The target is a TrkA C-terminal domain-containing protein from Cyanobacteriota: MLENHKLVDPSLVSVLILPNSSYCGISLNDIKIPEKCTLMGLLREGQIIPVKDNPTIYPEDYILAIAIHPMMVPALKVTLKKTRPCYYSLNDCLLEA

The starting nanobody, numbered sequentially along its chain, is: QVQLQESGGGLEQPGGSLRLSCATSGVSFILVIIGWYRQAPGKQRELVATFVNEEKKYYADFVEGRFTISRDNAKNTVYLQMNGLRPEDTAVYYCHAQELDTSTLRPSNYWGQGTQVTVSS

Folding the sequences together gives this model.
Amino acid sequence: MLENHKLVDPSLVSVLILPNSSYCGISLNDIKIPEKCTLMGLLREGQIIPVKDNPTIYPEDYILAIAIHPMMVPALKVTLKKTRPCYYSLNDCLLEA
Amino acid sequence: QVQLQESGGGLEQPGGSLRLSCATSGVSFILVIIGWYRQAPGKQRELVATFVNEEKKYYADFVEGRFTISRDNAKNTVYLQMNGLRPEDTAVYYCHAQELDTSTLRPSNYWGQGTQVTVSS
């Protein structure tokens, strides 16, 4: 199915950053993403901030990235939606779910 | 309106060279995936080379260092320099762009009409 032959292999992905994101407060170029994926930049208040500017990630940003192969799109999205691990520790959870 | 127009295809001998051009209009080169695909008769369309952001390029493994993608932003043109041509490079070469619509967050795909490259002795 992901081998549909007429579609572009590189796929553009956008992910909204929520306050509980593992990436809040991190510089864009410091995040790690799956092999064969690359970062393009951030979308912030309707403006594109390219990856070369190395912006700090904040809530309400969209991280913009590319999966070279369409089959990597789900893994890329899961990676970019990673949240801080606090759901099962009473002493470590500072967030409402 | 995005428009892509290829040129530079033709007939060449093995070991020869061609330079393909893709003239673009309506494309923002900041947030676009833009590059080249090819399709030989009876085969699936396949990526050849593409820009995946302003600086980063991706080449298919079969390129083996023979092709170079480049662009001239002042001319809104993307190029594919093809060296060391082989008969298996015979195909229609397509310019392709994928651009994010920042209002809908959906990518849109655009294709040129294609340019024929034929490599035969």

All structures and binding outcomes here come from computation, not experiment.

What does Q98I do in the binder's CDR3, where Gln98 packs against target Leu12 and hydrogen-bonds to the backbone of Pro10 and Leu12? It is predicted to boost binding, and this design becomes the reference. Ile98 only grazes Pro10, but binder Ile30, Val32 and Leu105 gain contacts with target Ile48, Met40 and Leu43, respectively, while binder Leu31 loses its own. The benefit may come from this repacking.

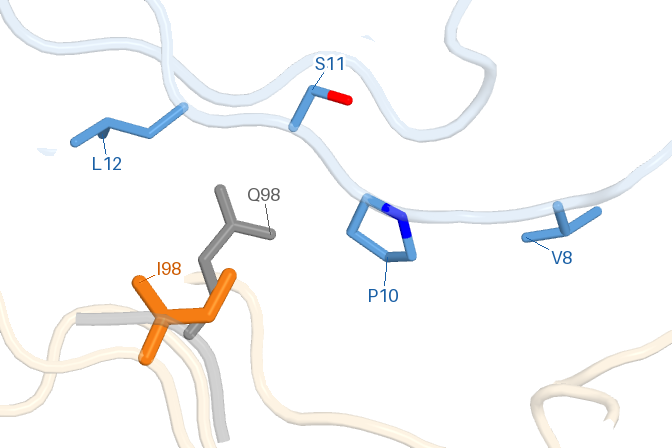
Q98I near target Pro10 and Leu12, with the old side chain gray, the new one orange and target residues blue. In every panel, a dashed line is a polar contact in that particular model; some don't hold up in repeat predictions, and the text doesn't count them.

CDR2's Glu54 rests against target Pro50, so how does E54P fare? It is a far poorer predicted binder. Pro54 makes no lasting contact and the binder shifts, perhaps because proline restricts the loop's backbone.

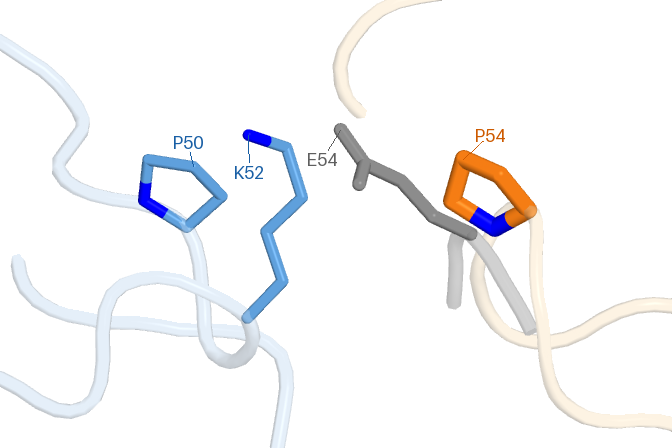
E54P near target Pro50 and Lys52.

What follows from L100V, which shortens a CDR3 residue touching target Leu12? Predicted binding diminishes. Val100 still reaches Leu12 and binder Leu31 regains target Ile48, but binder Val32 and Ile33 lose target Met40 and Pro10. The shorter side chain may seat the loops less well.

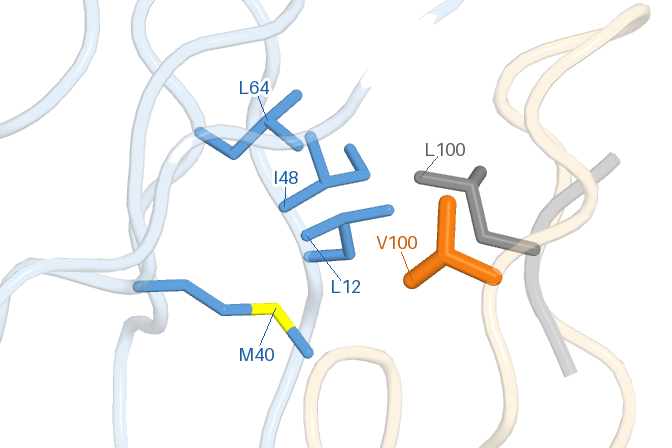
L100V among target Leu12, Met40, Ile48 and Leu64.

How do V32I, E54D, L100P and T102K act together? Val32 in CDR1 touches target Met40, Glu54 touches Pro50, Leu100 touches Leu12, and Thr102 in CDR3 touches Leu43 and Ile48. They are predicted to diminish binding sharply, leaving no reliable binding geometry. Proline or lysine could disturb CDR3's hydrophobic packing, but neither is tested alone.

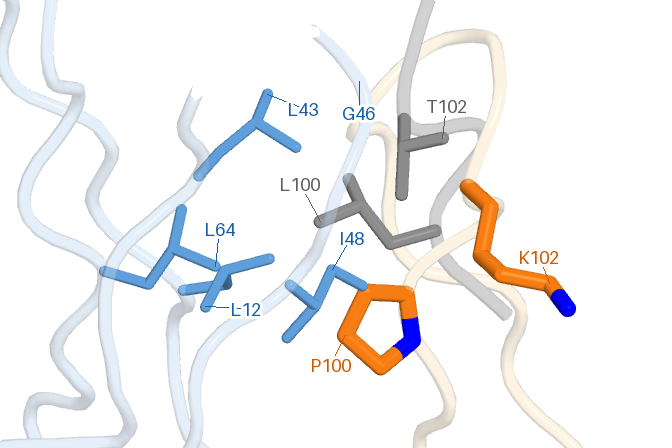
T102K and L100P near target Leu12, Leu43 and Ile48.

CDR2's Asn53 hydrogen-bonds to the backbone of target Leu39 and lies against Met40, so what does N53S bring? The design is a much poorer predicted binder, with no trustworthy placement. Serine may be too short to reproduce that bond.

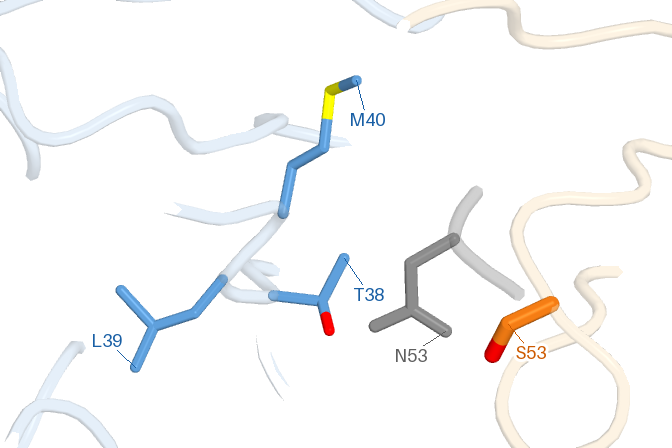
N53S laid onto the earlier pose, beside target Thr38, Leu39 and Met40.

What about Y58H, L100M, T102I and L105F? Tyr58 in CDR2 covers target Val8 and Ile68, while CDR3's Leu100 meets Leu12, Thr102 meets Leu43 and Ile48, and Leu105 meets Leu43 and Tyr62. The result is a poorer predicted binder. Met100 keeps Leu12 and Ile102 keeps Ile48, but His58 has no steady partner and Phe105 moves to target Ser14. Lost hydrophobic coverage is a plausible cause.

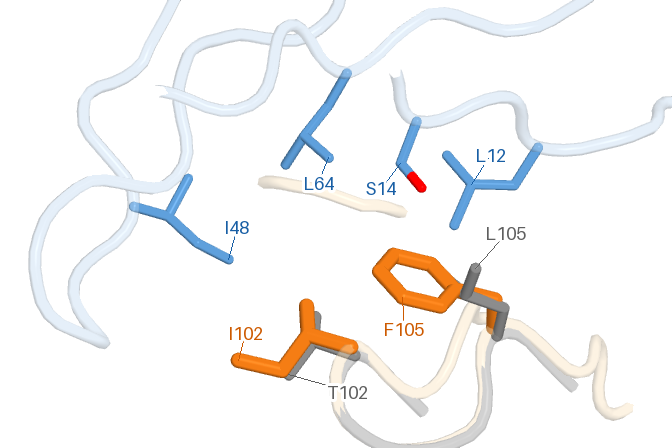
L105F and T102I near target Ser14 and Ile48, with the old binder laid onto the new pose.

How does Y58W change things where the binder's tyrosine meets target Val8 and Ile68? It is predicted to boost binding, and the new reference carries Q98I and Y58W. Trp58 keeps both partners, and its broader ring probably covers these nonpolar loop residues more fully.

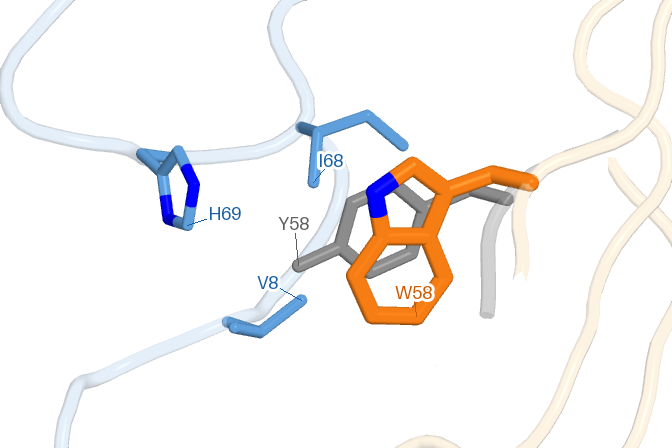
Y58W beside target Val8, Ile68 and His69.

What is the effect of I30V, at a CDR1 residue lying against target Ile48? Predicted binding is essentially unchanged, and the reference keeps Ile30. Valine also reaches Ile48, so the extra carbon seems to matter little.

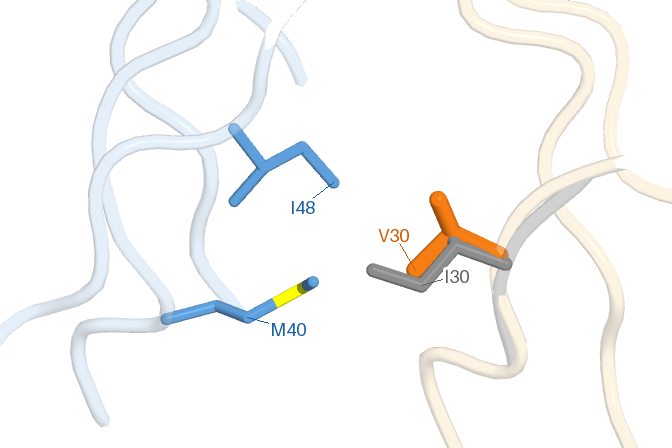
I30V near target Met40 and Ile48.

What happens when N53G removes the side chain that touches target Met40 and bonds to Leu39's backbone? This design is a poorer predicted binder. Gly53 only brushes Met40, and binder Val52 loses target Ile68. As with serine, losing the hydrogen bond may loosen CDR2, though the contacts do not explain why glycine costs less.

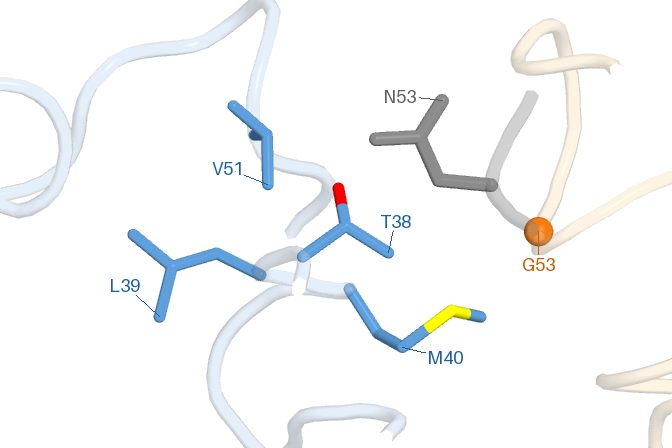
N53G near target Thr38, Leu39 and Met40.

How does the combination V32P, V52E, W58Y and T102V perform? Val32 touches target Met40, CDR2's Val52 sits among Thr38, Ile66 and Ile68, Trp58 covers Val8 and Ile68, and Thr102 meets Leu43 and Ile48. Predicted binding diminishes greatly, and no dependable complex emerges. Placing a charge at 52 against isoleucines is one suspect among several.

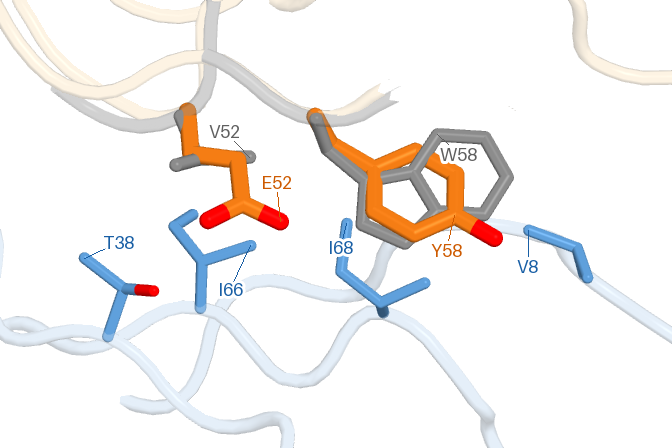
V52E and W58Y laid onto the earlier pose, near target Val8, Thr38, Ile66 and Ile68.

What comes of V32I, L100F, T102I and L105D, where the old residues touch target Met40, Leu12, Leu43 with Ile48, and Leu43 with Tyr62, respectively? The design is a far poorer predicted binder. The binder shifts, with Phe100 spanning target Leu12, Ser14 and Leu43 and Ile102 meeting Leu43 and Gly46. Ile32 and Asp105 hardly touch the target, and Ile30 loses it. Aspartate probably suits this nonpolar patch badly, though its effect is not isolated.

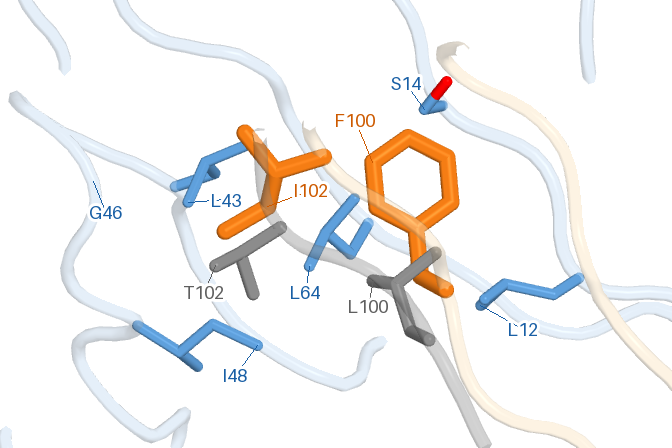
L100F and T102I near target Leu12, Ser14, Leu43 and Gly46.

Now consider T50K, V52L, W58Y and L100I. Given that CDR2's Thr50 grazes target Ile68, Val52 packs against Thr38, Ile66 and Ile68, Trp58 against Val8 and Ile68, and Leu100 against Leu12, what results? The set is predicted to diminish binding severely, with no credible docking. Lysine's charge near Ile68 may contribute, but the four mutations cannot be separated.

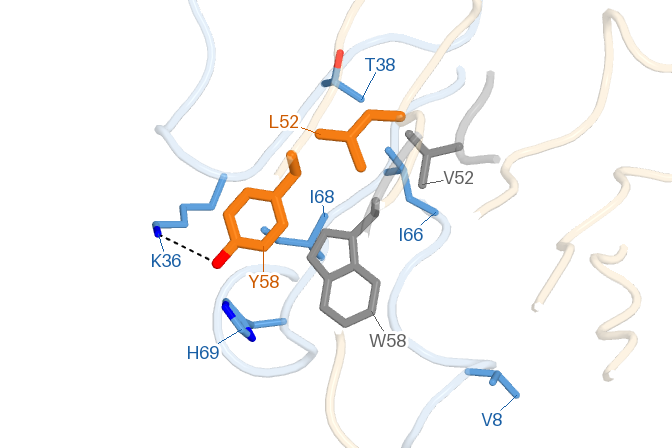
V52L and W58Y near target Val8, Thr38, Ile66 and Ile68.

Where do I30L, W58F, I98M and T102N lead? Ile30 touches target Ile48, Trp58 covers Val8 and Ile68, Ile98 grazes Pro10, and Thr102 meets Leu43 and Ile48. They give a much poorer predicted binder. In a shifted complex, Met98 gains Pro10 and Ile66, but Phe58 keeps only Ile68, and Leu30 and Asn102 make scant contact. In the framework, Tyr37 loses its hydrogen bond to target Asp9, and Leu47 loses Val8 and Pro10. The new packing apparently cannot offset these losses.

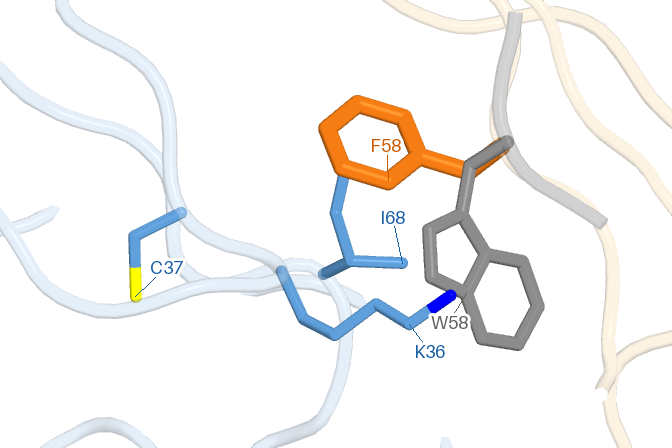
W58F near target Lys36, Cys37 and Ile68, with the old binder laid onto the new pose.

What does L100N do to the CDR3 position facing target Leu12? It is predicted to diminish binding strongly. Asn100 still touches Leu12, but binder Ile30 and Val32 lose target Ile48 and Met40, while binder Leu31 picks up Ile48. Given the milder loss with valine, both size and nonpolar character seem to count here.

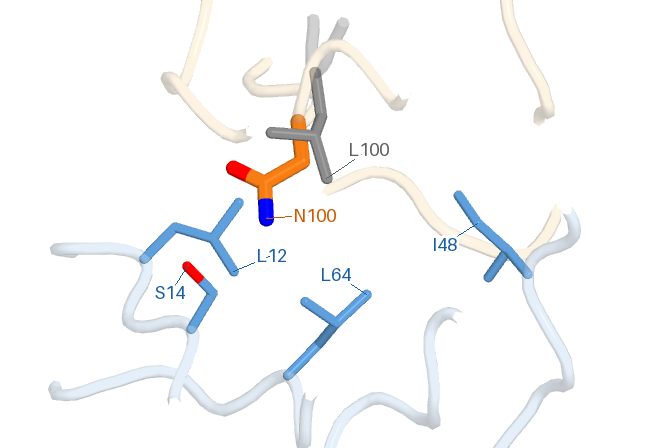
L100N near target Leu12, Ile48 and Leu64.

And V52N, at the binder residue nestled among target Thr38, Ile66 and Ile68? This is a far poorer predicted binder, with no convincing orientation. An amide probably gives up water here without finding enough hydrogen-bond partners.

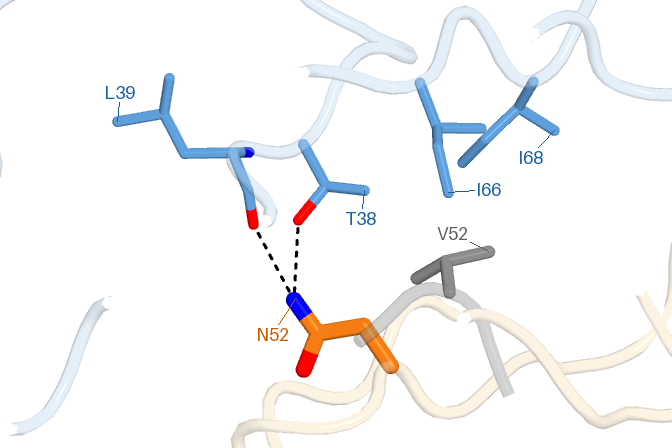
V52N among target Thr38, Ile66 and Ile68.

What is expected from W58Y, L100D, T102V and L105F, whose original residues cover target Val8 and Ile68, Leu12, Leu43 and Ile48, and Leu43 and Tyr62, respectively? Predicted binding diminishes steeply, and the binder cannot be placed reliably. Aspartate at 100 is a likely contributor, considering asparagine's effect there, and tyrosine gives up the earlier gain at 58.

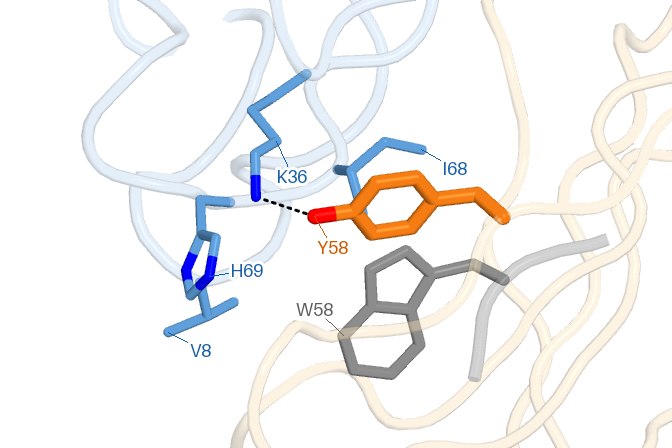
W58Y near target Val8, Lys36 and Ile68.

Binder Leu105 lies against target Leu43 and Tyr62, so how does L105Y turn out? It makes a much poorer predicted binder. Tyr105 touches the same two residues, so the contacts do not explain the loss, although the larger ring may fit awkwardly.

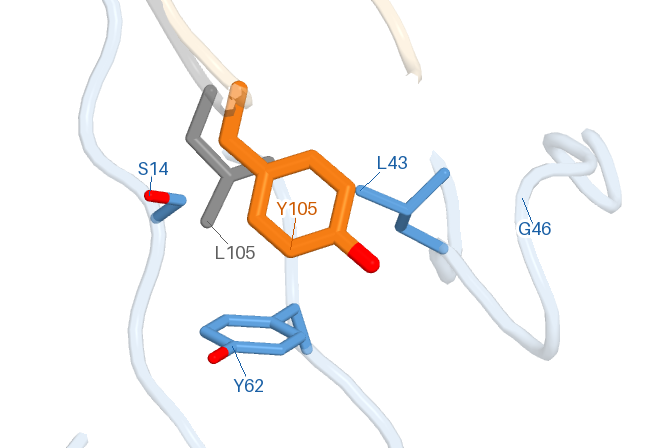
L105Y near target Leu43 and Tyr62.

What do I33V, V52L, N53G and L105I yield together? CDR1's Ile33 touches target Pro10 and Ile66, Val52 meets Thr38, Ile66 and Ile68, Asn53 bonds to Leu39 and touches Met40, and Leu105 meets Leu43 and Tyr62. The design is a better predicted binder and becomes the reference, with all four mutations. Val33 keeps only Pro10, Leu52 adds Pro10 to its partners, Gly53 skims Met40 and Ile66, and Ile105 retains both contacts. Smaller neighbors may make room for Leu52, which would explain why N53G is costly alone yet acceptable here, but no single mutation can be credited.

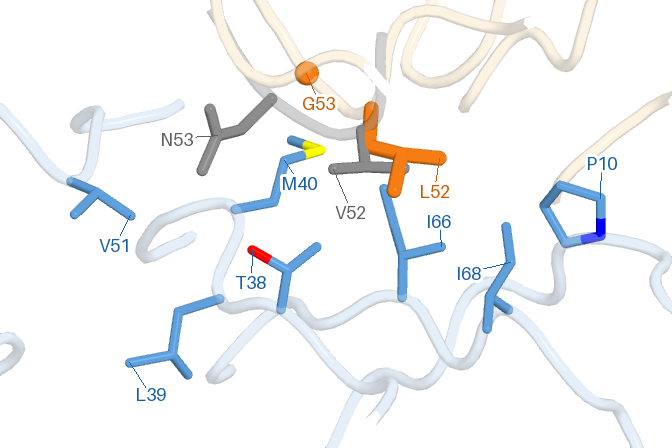
V52L and N53G near target Pro10, Thr38, Met40, Ile66 and Ile68.

How do V33I, L52I, T102N and I105T compare? Val33 touches target Pro10, Leu52 spans Pro10, Thr38, Ile66 and Ile68, Thr102 meets Leu43 and Ile48, and Ile105 meets Leu43 and Tyr62. They are predicted to diminish binding greatly. Ile33 regains Ile66, Ile52 loses Pro10, and Thr105 keeps its partners. Asn102 trades Leu43 for a hydrogen bond to target Gly46's backbone, and binder Lys56 reaches target Thr38. These additions may not repay the reduced hydrophobic packing.

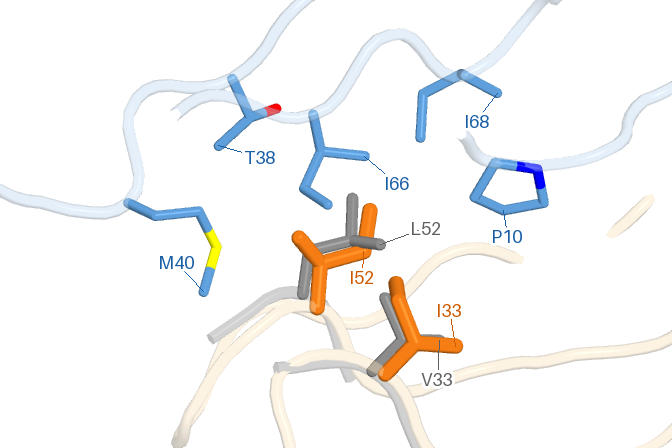
L52I and V33I near target Pro10, Thr38, Ile66 and Ile68.

The best design overall carries I33V, V52L, N53G, Y58W, Q98I and L105I. It is a far better predicted binder than the start, with a confidently modelled interface: QVQLQESGGGLEQPGGSLRLSCATSGVSFILVVIGWYRQAPGKQRELVATFLGEEKKWYADFVEGRFTISRDNAKNTVYLQMNGLRPEDTAVYYCHAIELDTSTIRPSNYWGQGTQVTVSS

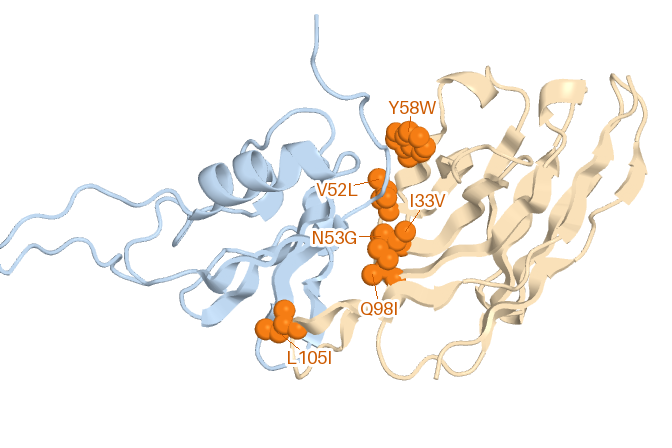
The final complex, with the target pale blue, the binder pale orange and side chains that differ from the start as orange spheres.

The predictions favor closely fitted, mostly nonpolar side chains across this target's hydrophobic strands and adjoining loops. In CDR2, they favor Trp58 over target Val8 and Ile68, and Leu52 among Pro10, Thr38, Ile66 and Ile68, accompanied by Val33 and Gly53. Without those companion changes, position 53 does best as asparagine. In CDR3, they favor Leu100 against target Leu12 and Leu64, Thr102 against Leu43 and Ile48, leucine or isoleucine at 105 against Leu43 and Tyr62, and isoleucine over glutamine at 98.

CDR1 supplies isoleucine or valine at 30 for target Ile48, Val32 for Met40 and Val33 for Pro10. Framework Leu47 covers target Val8 and Pro10, and Tyr37 hydrogen-bonds to Asp9. The predictions argue against polar or charged residues at 52 and 100, valine at 100, serine at 53, proline at 54 and tyrosine at 105.